The target is the protein component of ribonuclease P from a Terrabacteria group bacterium, possibly a single domain of it: MLPKHNRLRRSRDFSAVYRQGRKAVSAHLVVRVWALPAQSGPAGDRPAGPSPHNASQPGPQIGIVVSLKVHKRAVVRNRLKRRVRAALRTLLPRLHPALWVVINLRPEATQCEYGEFLRELEQLFTTLEVLHGHS

The starting binder is an antibody Fv: VH: EVQLQQSGPDLVKPGASVKISCKTSGYNFNEGSIHWVKQSHGKSLEWIGGINLQFGTISYNQKFKDKATMTVDKSSSTGYMELRSLTSEDSAVYYCTRSVLDEETTRTIFYWGQGTLVTVSS VL: DIQMTQTTSSLSASLGDRVTITCSASQGVSKHLNWYQQKPDGTVKLLIYYISNLQSGVPSRFSGSGSGTDYSLTISNLEPEDIATYYCQQKSSSGLTFGGGTKLEIK

In silico complex, binder last:
Amino acid sequence: MLPKHNRLRRSRDFSAVYRQGRKAVSAHLVVRVWALPAQSGPAGDRPAGPSPHNASQPGPQIGIVVSLKVHKRAVVRNRLKRRVRAALRTLLPRLHPALWVVINLRPEATQCEYGEFLRELEQLFTTLEVLHGHS
Amino acid sequence: EVQLQQSGPDLVKPGASVKISCKTSGYNFNEGSIHWVKQSHGKSLEWIGGINLQFGTISYNQKFKDKATMTVDKSSSTGYMELRSLTSEDSAVYYCTRSVLDEETTRTIFYWGQGTLVTVSS
Amino acid sequence: DIQMTQTTSSLSASLGDRVTITCSASQGVSKHLNWYQQKPDGTVKLLIYYISNLQSGVPSRFSGSGSGTDYSLTISNLEPEDIATYYCQQKSSSGLTFGGGTKLEIK
Repeated sequence: MLPKHNRLRRSRDFSAVYRQGRKAVSAHLVVRVWALPAQSGPAGDRPAGPSPHNASQPGPQIGIVVSLKVHKRAVVRNRLKRRVRAALRTLLPRLHPALWVVINLRPEATQCEYGEFLRELEQLFTTLEVLHGHS
Repeated sequence: EVQLQQSGPDLVKPGASVKISCKTSGYNFNEGSIHWVKQSHGKSLEWIGGINLQFGTISYNQKFKDKATMTVDKSSSTGYMELRSLTSEDSAVYYCTRSVLDEETTRTIFYWGQGTLVTVSS
Repeated sequence: DIQMTQTTSSLSASLGDRVTITCSASQGVSKHLNWYQQKPDGTVKLLIYYISNLQSGVPSRFSGSGSGTDYSLTISNLEPEDIATYYCQQKSSSGLTFGGGTKLEIK
């Protein structure tokens, strides 16, 4: 499971990522990422995205979406979400901290295992240039 | 159309510094990365480092971390690389290259500057 | 760090030939594998990105293939303007790494 502070929750924050974010696509995933430029704004600017001025920025905030188009049964959709979360835990330390991420599973993902999700997420995050280098 | 225009060739003395510019156009300067590449005469391409334009994070090839300093000026859409403490081994052509995300294919592609010859003469 | 190796540093071929240039990685690369052409005047252009995708304006006689650690660039019908040095390159979160290059000469 992802820690609570790494979960994107509000519907308007999902909408901001869909409108503003950059997109990359793989065989089984669509990933969108968004970050605002480093700029201080008035207090209470809600859909402003991640702010580098927050003293304890907890890391990236990530939403995982598995629609009914992927599978009709909630038990299957939740299993797929858990597999994606497991892959994200491996990549989480390498992601830029001031980032909102939305991950949509494509209908073809119904049989995907952890390893496929991990490879594709790393591929997509490299495309979007949101992973830190090791050094 | 994405274009990169580098500053002209430089002839410099050992021990001095040089600053190369790379002016970009035709794409949003707040996206992608600018990378710098060295090519000594008759040798292959060698990555020096890159700067992420969205986050400002900088990565260096360990070989060059004490030699090169990369910066950007967003108001002029220009990247810079400064090479310091020059020796004859720094004589090379230096390229900038820009990664961009192609929106239709959602793939990263690279555009290149024309190169800048730096000659360090004793 | 991923090391890229082009074991053939120089290659001669005749006009009209099919030419294959190879590139090996020290470990698997995620689909971020590119091919570049460097003309004798120093001009560098992207030919192939993501292993097999042709860059806009590149002739269809160029193609790319491969997976895992082994990759190839193929020119199906060699033309005079193809005299150049060809580099493979990978992109990862750690940066870019280039192969040593393969210089193509035409007999």

The site includes a helix carrying Gln123, Thr126 and Thr127, the following loop from Glu129 to His134, a strand around Arg22, and a patch near Ala35 and His96. Binder residues are prefixed H: (heavy) or L: (light) and numbered sequentially along each chain; target residues have no prefix. All structures and outcomes here are computed, and none comes from an assay. Each variant is compared with the parent sequence, the best design up to that point.

## Heavy position 108

Q: What does H:T108N do in CDR-H3?

A: It is predicted to be helpful and is carried forward. Asparagine keeps threonine's hydrogen bond to the Thr127 backbone and also packs against that residue. The closer fit may outweigh the loss of a backbone hydrogen bond from H:Ser33 to Glu129.

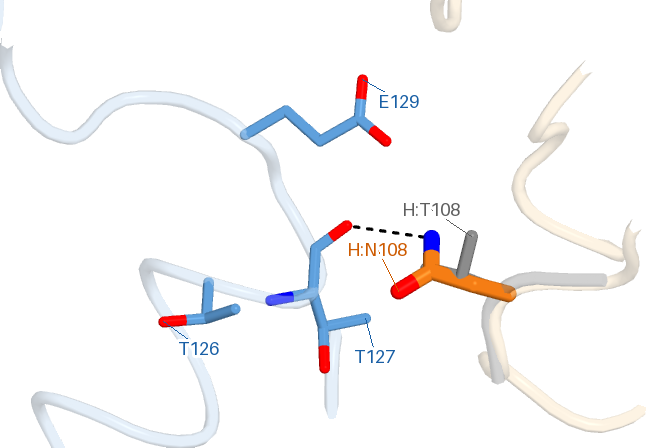
H:T108N beside Thr126, Thr127 and Glu129, with the old side chain gray, the new one orange and target residues blue. Throughout, dashed lines are the polar contacts of just the one model drawn; the text counts only contacts that most of the models share.

## Heavy position 101

Q: How does H:L101V, also in CDR-H3, fare?

A: Predicted binding is reduced, so the parent sequence stays. Leucine only grazes Arg22, Lys23, Thr127 and Leu128, whereas valine packs on Thr127. H:Phe55 and H:Thr106 gain contacts too, while L:Lys91 stops packing on Thr126. These changes do not clearly explain the decline.

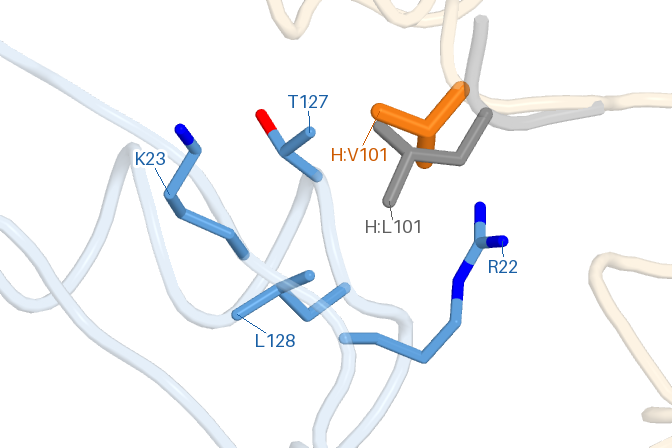
H:L101V with Arg22, Lys23, Thr127 and Leu128.

## Heavy positions 55 and 101

Q: What about H:F55L/H:L101I, spanning CDR-H2 and CDR-H3?

A: The modelled interaction gets stronger, and both mutations are kept. H:Leu55 retains phenylalanine's packing on His96 and Val130 but gives up Ala35 and Leu99. H:Ile101 settles against Thr127 and Leu128, a hydrophobic contact that may need isoleucine's extra carbon over valine. Neither mutation is tested alone, so the credit belongs to the pair.

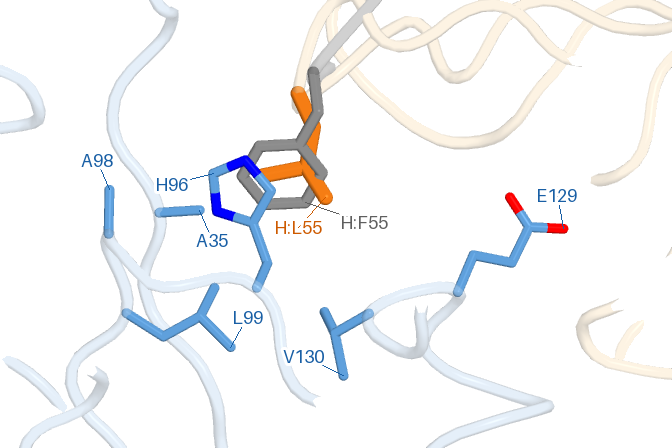
H:F55L with Ala35, His96, Leu99 and Val130.

## Light position 94

Q: Does L:S94N in CDR-L3 make a difference?

A: Predicted binding is unchanged, and serine stays. It hardly reaches Gly133 and His134, while asparagine packs on the former and hydrogen-bonds to the latter's backbone. Contacts so near the target's end may be too mobile to add much.

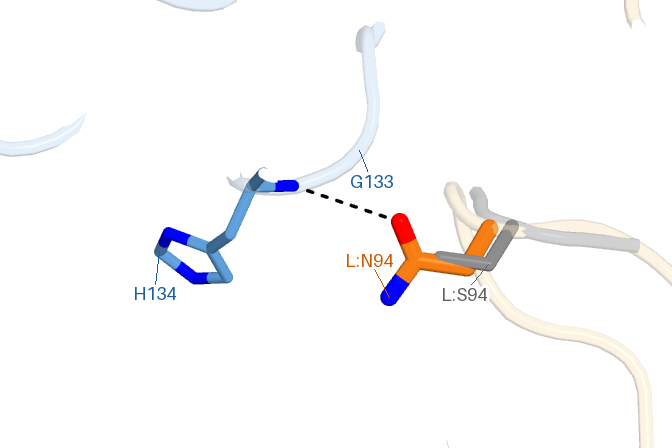
L:S94N beside Gly133 and His134.

## Light position 91

Q: What follows from L:K91T in the same loop?

A: Predicted affinity decreases sharply. Lysine packs on Glu129, forms a salt bridge with it and hydrogen-bonds to the Thr126 backbone. Short, neutral threonine merely brushes Thr126. H:Asn108 picks up a hydrogen bond to Glu129, but that apparently cannot replace a positive partner for the carboxylate.

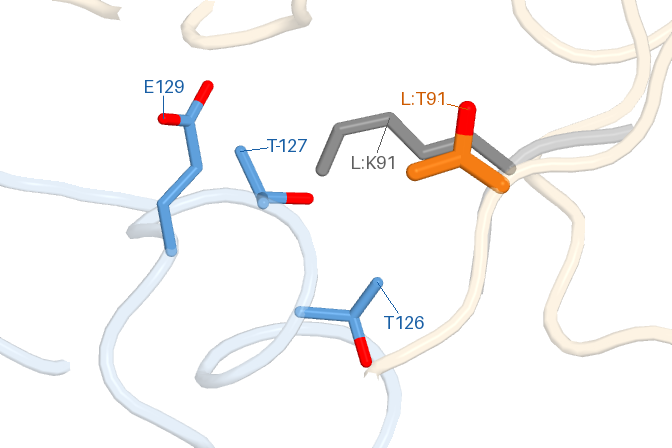
L:K91T with Thr126, Thr127 and Glu129.

## Heavy position 32

Q: What is the effect of H:G32R in CDR-H1?

A: The predicted effect is strongly negative. Glycine lies just within reach of Glu129, and with arginine the complex cannot be modelled reliably. The charge looks complementary, but there may be no room for so long a side chain.

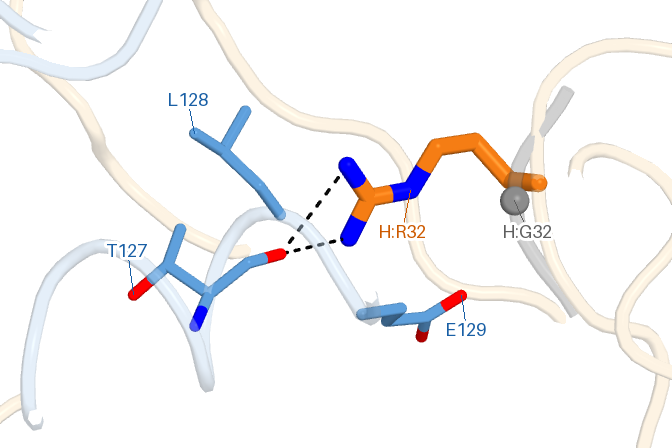
H:G32R near Thr127, Leu128 and Glu129.

## Heavy 55 and light 94

Q: How do CDR-H2 and CDR-L3 respond to H:L55M/L:S94V?

A: The modelled interaction gets weaker. Methionine keeps leucine's packing on His96 and Val130 and adds Ala35, while valine rests on Gly133 and His134, which serine scarcely meets. The extra contacts do not account for the result, and either mutation could be responsible.

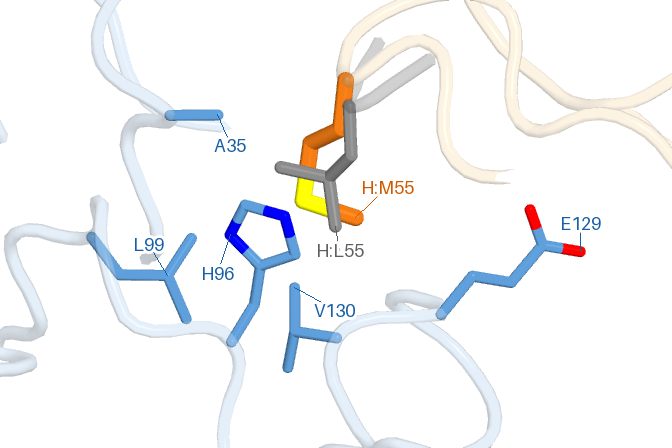
H:L55M with Ala35, His96 and Val130.

## Light position 93

Q: What happens with L:S93I in CDR-L3?

A: It is predicted to be harmful. Serine packs on Leu131, hydrogen-bonds to the target's Arg94 and makes a backbone-to-backbone hydrogen bond with Gly133. Isoleucine spreads over Leu131, His132 and Gly133 but loses those polar links, which seem to matter more than added nonpolar surface.

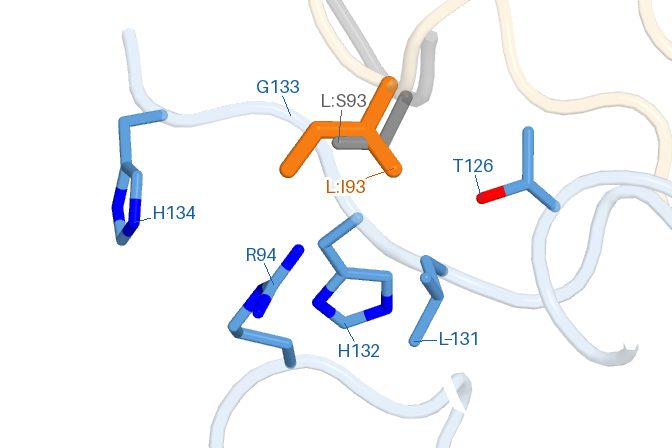
L:S93I with Arg94, Leu131, His132 and Gly133.

## Heavy position 31

Q: Where does H:E31D in CDR-H1 lead?

A: It is predicted to be harmless, with no gain, so glutamate remains. Both acids pack on Arg22 and form a salt bridge with it. The flexible arginine can probably accommodate either length.

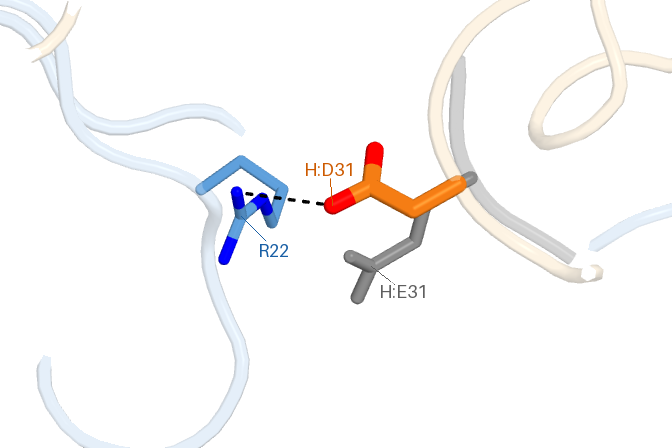
H:E31D beside Arg22.

## Heavy position 32 again

Q: How does H:G32V compare with the parent sequence?

A: Predicted affinity holds about level, and glycine stays. Valine packs on Glu129, which glycine only skims. Meanwhile, H:Glu31 trades its salt bridge and packing with Arg22 for a backbone hydrogen bond, and L:His32 loses its hydrogen bond to Thr127. Gains and losses may cancel.

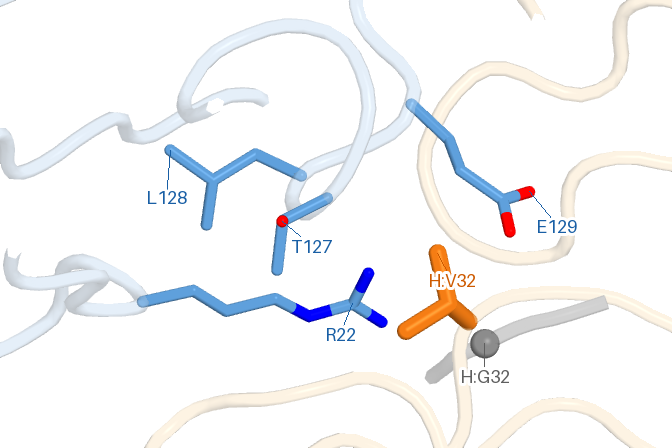
H:G32V with Arg22, Thr127, Leu128 and Glu129.

## Heavy position 54

Q: What does H:Q54R do in CDR-H2?

A: Predicted binding is improved, and this variant becomes the parent sequence. Glutamine makes only glancing contact with Ala35, Leu36 and Pro37. Arginine packs on Ala35 and Pro37 and hydrogen-bonds to the Ala35 backbone, while its own backbone bonds with that of Ala38. The benefit seems to come from reach and hydrogen bonding, as no salt bridge appears.

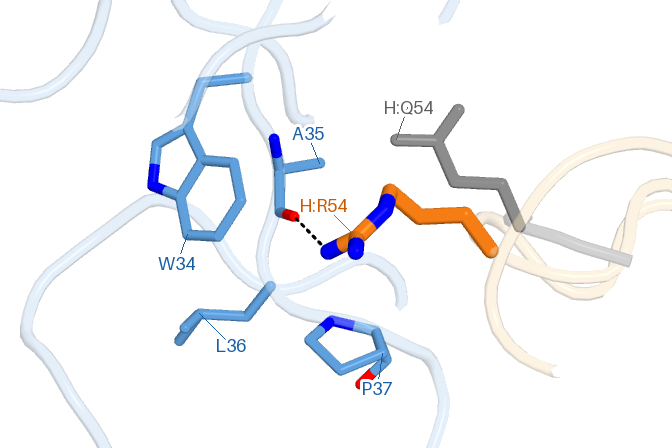
H:Q54R with Trp34, Ala35, Leu36 and Pro37.

## Heavy positions 27 and 32

Q: What comes of H:Y27D/H:G32S in CDR-H1?

A: The predicted effect is neutral, and the pair is not kept. Tyrosine and glycine lie at the fringes of Arg22 and Glu129, respectively, and neither replacement holds a lasting target contact. H:Arg54 swaps its hydrogen bonds with Ala35 and Ala38 for one to the Leu128 backbone, apparently at little net cost.

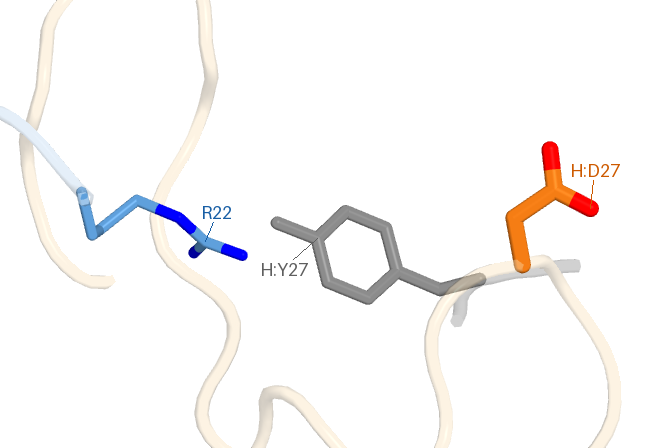
H:Y27D near Arg22.

## Heavy positions 52 and 54

Q: How does H:N52D/H:R54D in CDR-H2 fare?

A: Predicted binding is greatly reduced, and no dependable pose emerges. In the parent sequence, H:Asn52 hydrogen-bonds to the Glu129 backbone and H:Arg54 holds the Ala35 loop. Aspartate side chains normally cannot donate hydrogen bonds, and Glu129 may repel them. The two mutations' effects cannot be separated.

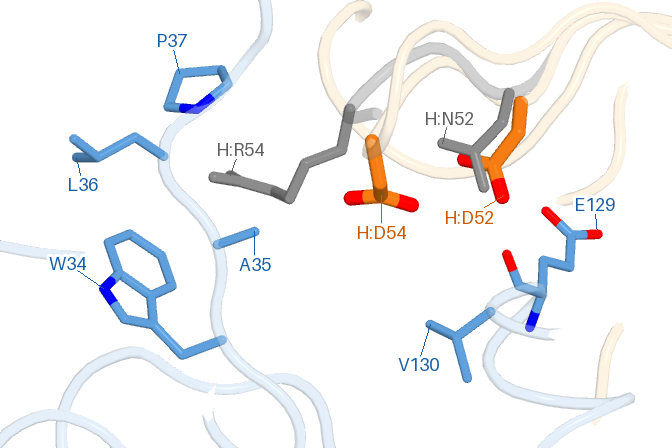
H:N52D/H:R54D laid onto the earlier design's pose, with Ala35, Pro37, Glu129 and Val130.

## Heavy position 108 again

Q: What does H:N108Q change in CDR-H3?

A: The modelled interaction gets much weaker. Asparagine packs on Thr127 and hydrogen-bonds to its backbone, whereas glutamine abandons it and bonds to Glu129. The same amide, one methylene farther out, probably overshoots the spot that threonine and asparagine both reach.

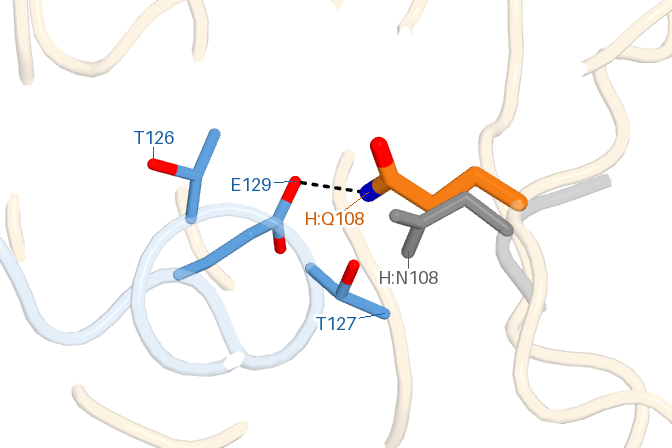
H:N108Q with Thr126, Thr127 and Glu129.

## Heavy position 101 again

Q: And H:I101W in that loop?

A: It is predicted to be very harmful. Tryptophan keeps isoleucine's packing on Thr127 and Leu128 and adds Arg22. However, H:Glu31 stops packing on Arg22, H:Thr106 leaves Lys23, and H:Arg54 loses its hydrogen bond to Ala35. The bulky ring probably displaces its neighbors.

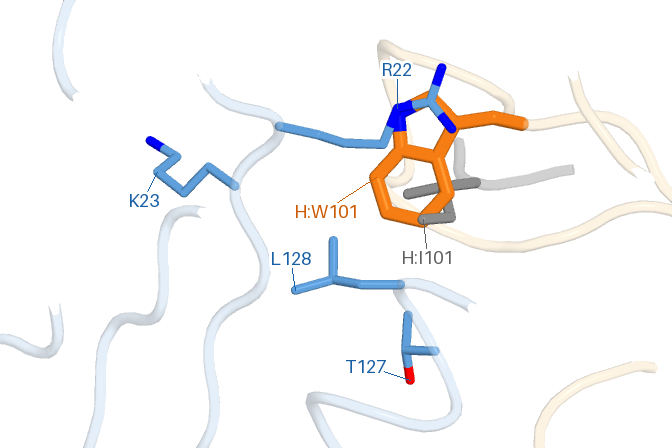
H:I101W with Arg22, Lys23, Thr127 and Leu128.

## What the predictions favor

The best design carries H:Q54R/H:F55L/H:L101I/H:T108N. Its interface is modelled with confidence, and its predicted binding is far better than the starting antibody's.

Its sequence is: VH: EVQLQQSGPDLVKPGASVKISCKTSGYNFNEGSIHWVKQSHGKSLEWIGGINLRLGTISYNQKFKDKATMTVDKSSSTGYMELRSLTSEDSAVYYCTRSVIDEETTRNIFYWGQGTLVTVSS VL: DIQMTQTTSSLSASLGDRVTITCSASQGVSKHLNWYQQKPDGTVKLLIYYISNLQSGVPSRFSGSGSGTDYSLTISNLEPEDIATYYCQQKSSSGLTFGGGTKLEIK

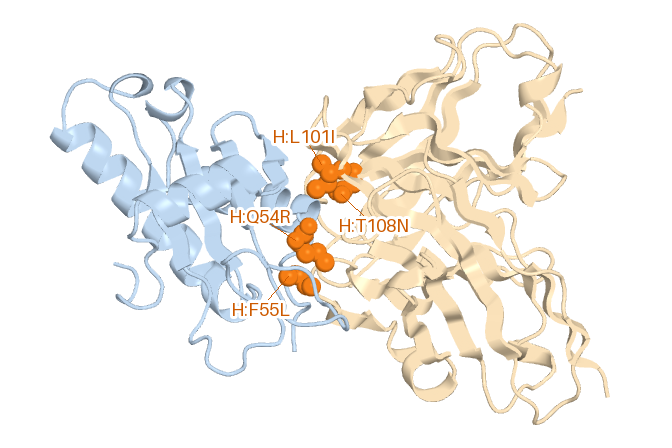
The final complex, with the target pale blue, the binder pale orange and side chains that differ from the start as orange spheres.

The predictions favor a polar network around Thr126, Thr127 and Glu129. Lysine at L:91 supplies the positive charge for Glu129, supported by hydrogen bonds from H:Ser33, H:Asn52 and H:Ser99. Thr127 is served by L:His32 and a short amide at H:108.

Around this core, they favor medium-sized aliphatic side chains, with H:Ile101 on Thr127 and Leu128 and H:Leu55 on His96 and Val130, though these two are supported only as a pair. A long hydrogen-bond donor at H:54 suits the Ala35 loop, serine at L:93 suits Arg94, and either acid at H:31 suits Arg22.

The changes to avoid, by these predictions, are losing the lysine at L:91, lengthening H:108 to glutamine, putting valine or tryptophan at H:101, arginine at H:32 or isoleucine at L:93, and making H:52 and H:54 acidic together. Extra contacts alone are a poor guide, especially along the target's tail.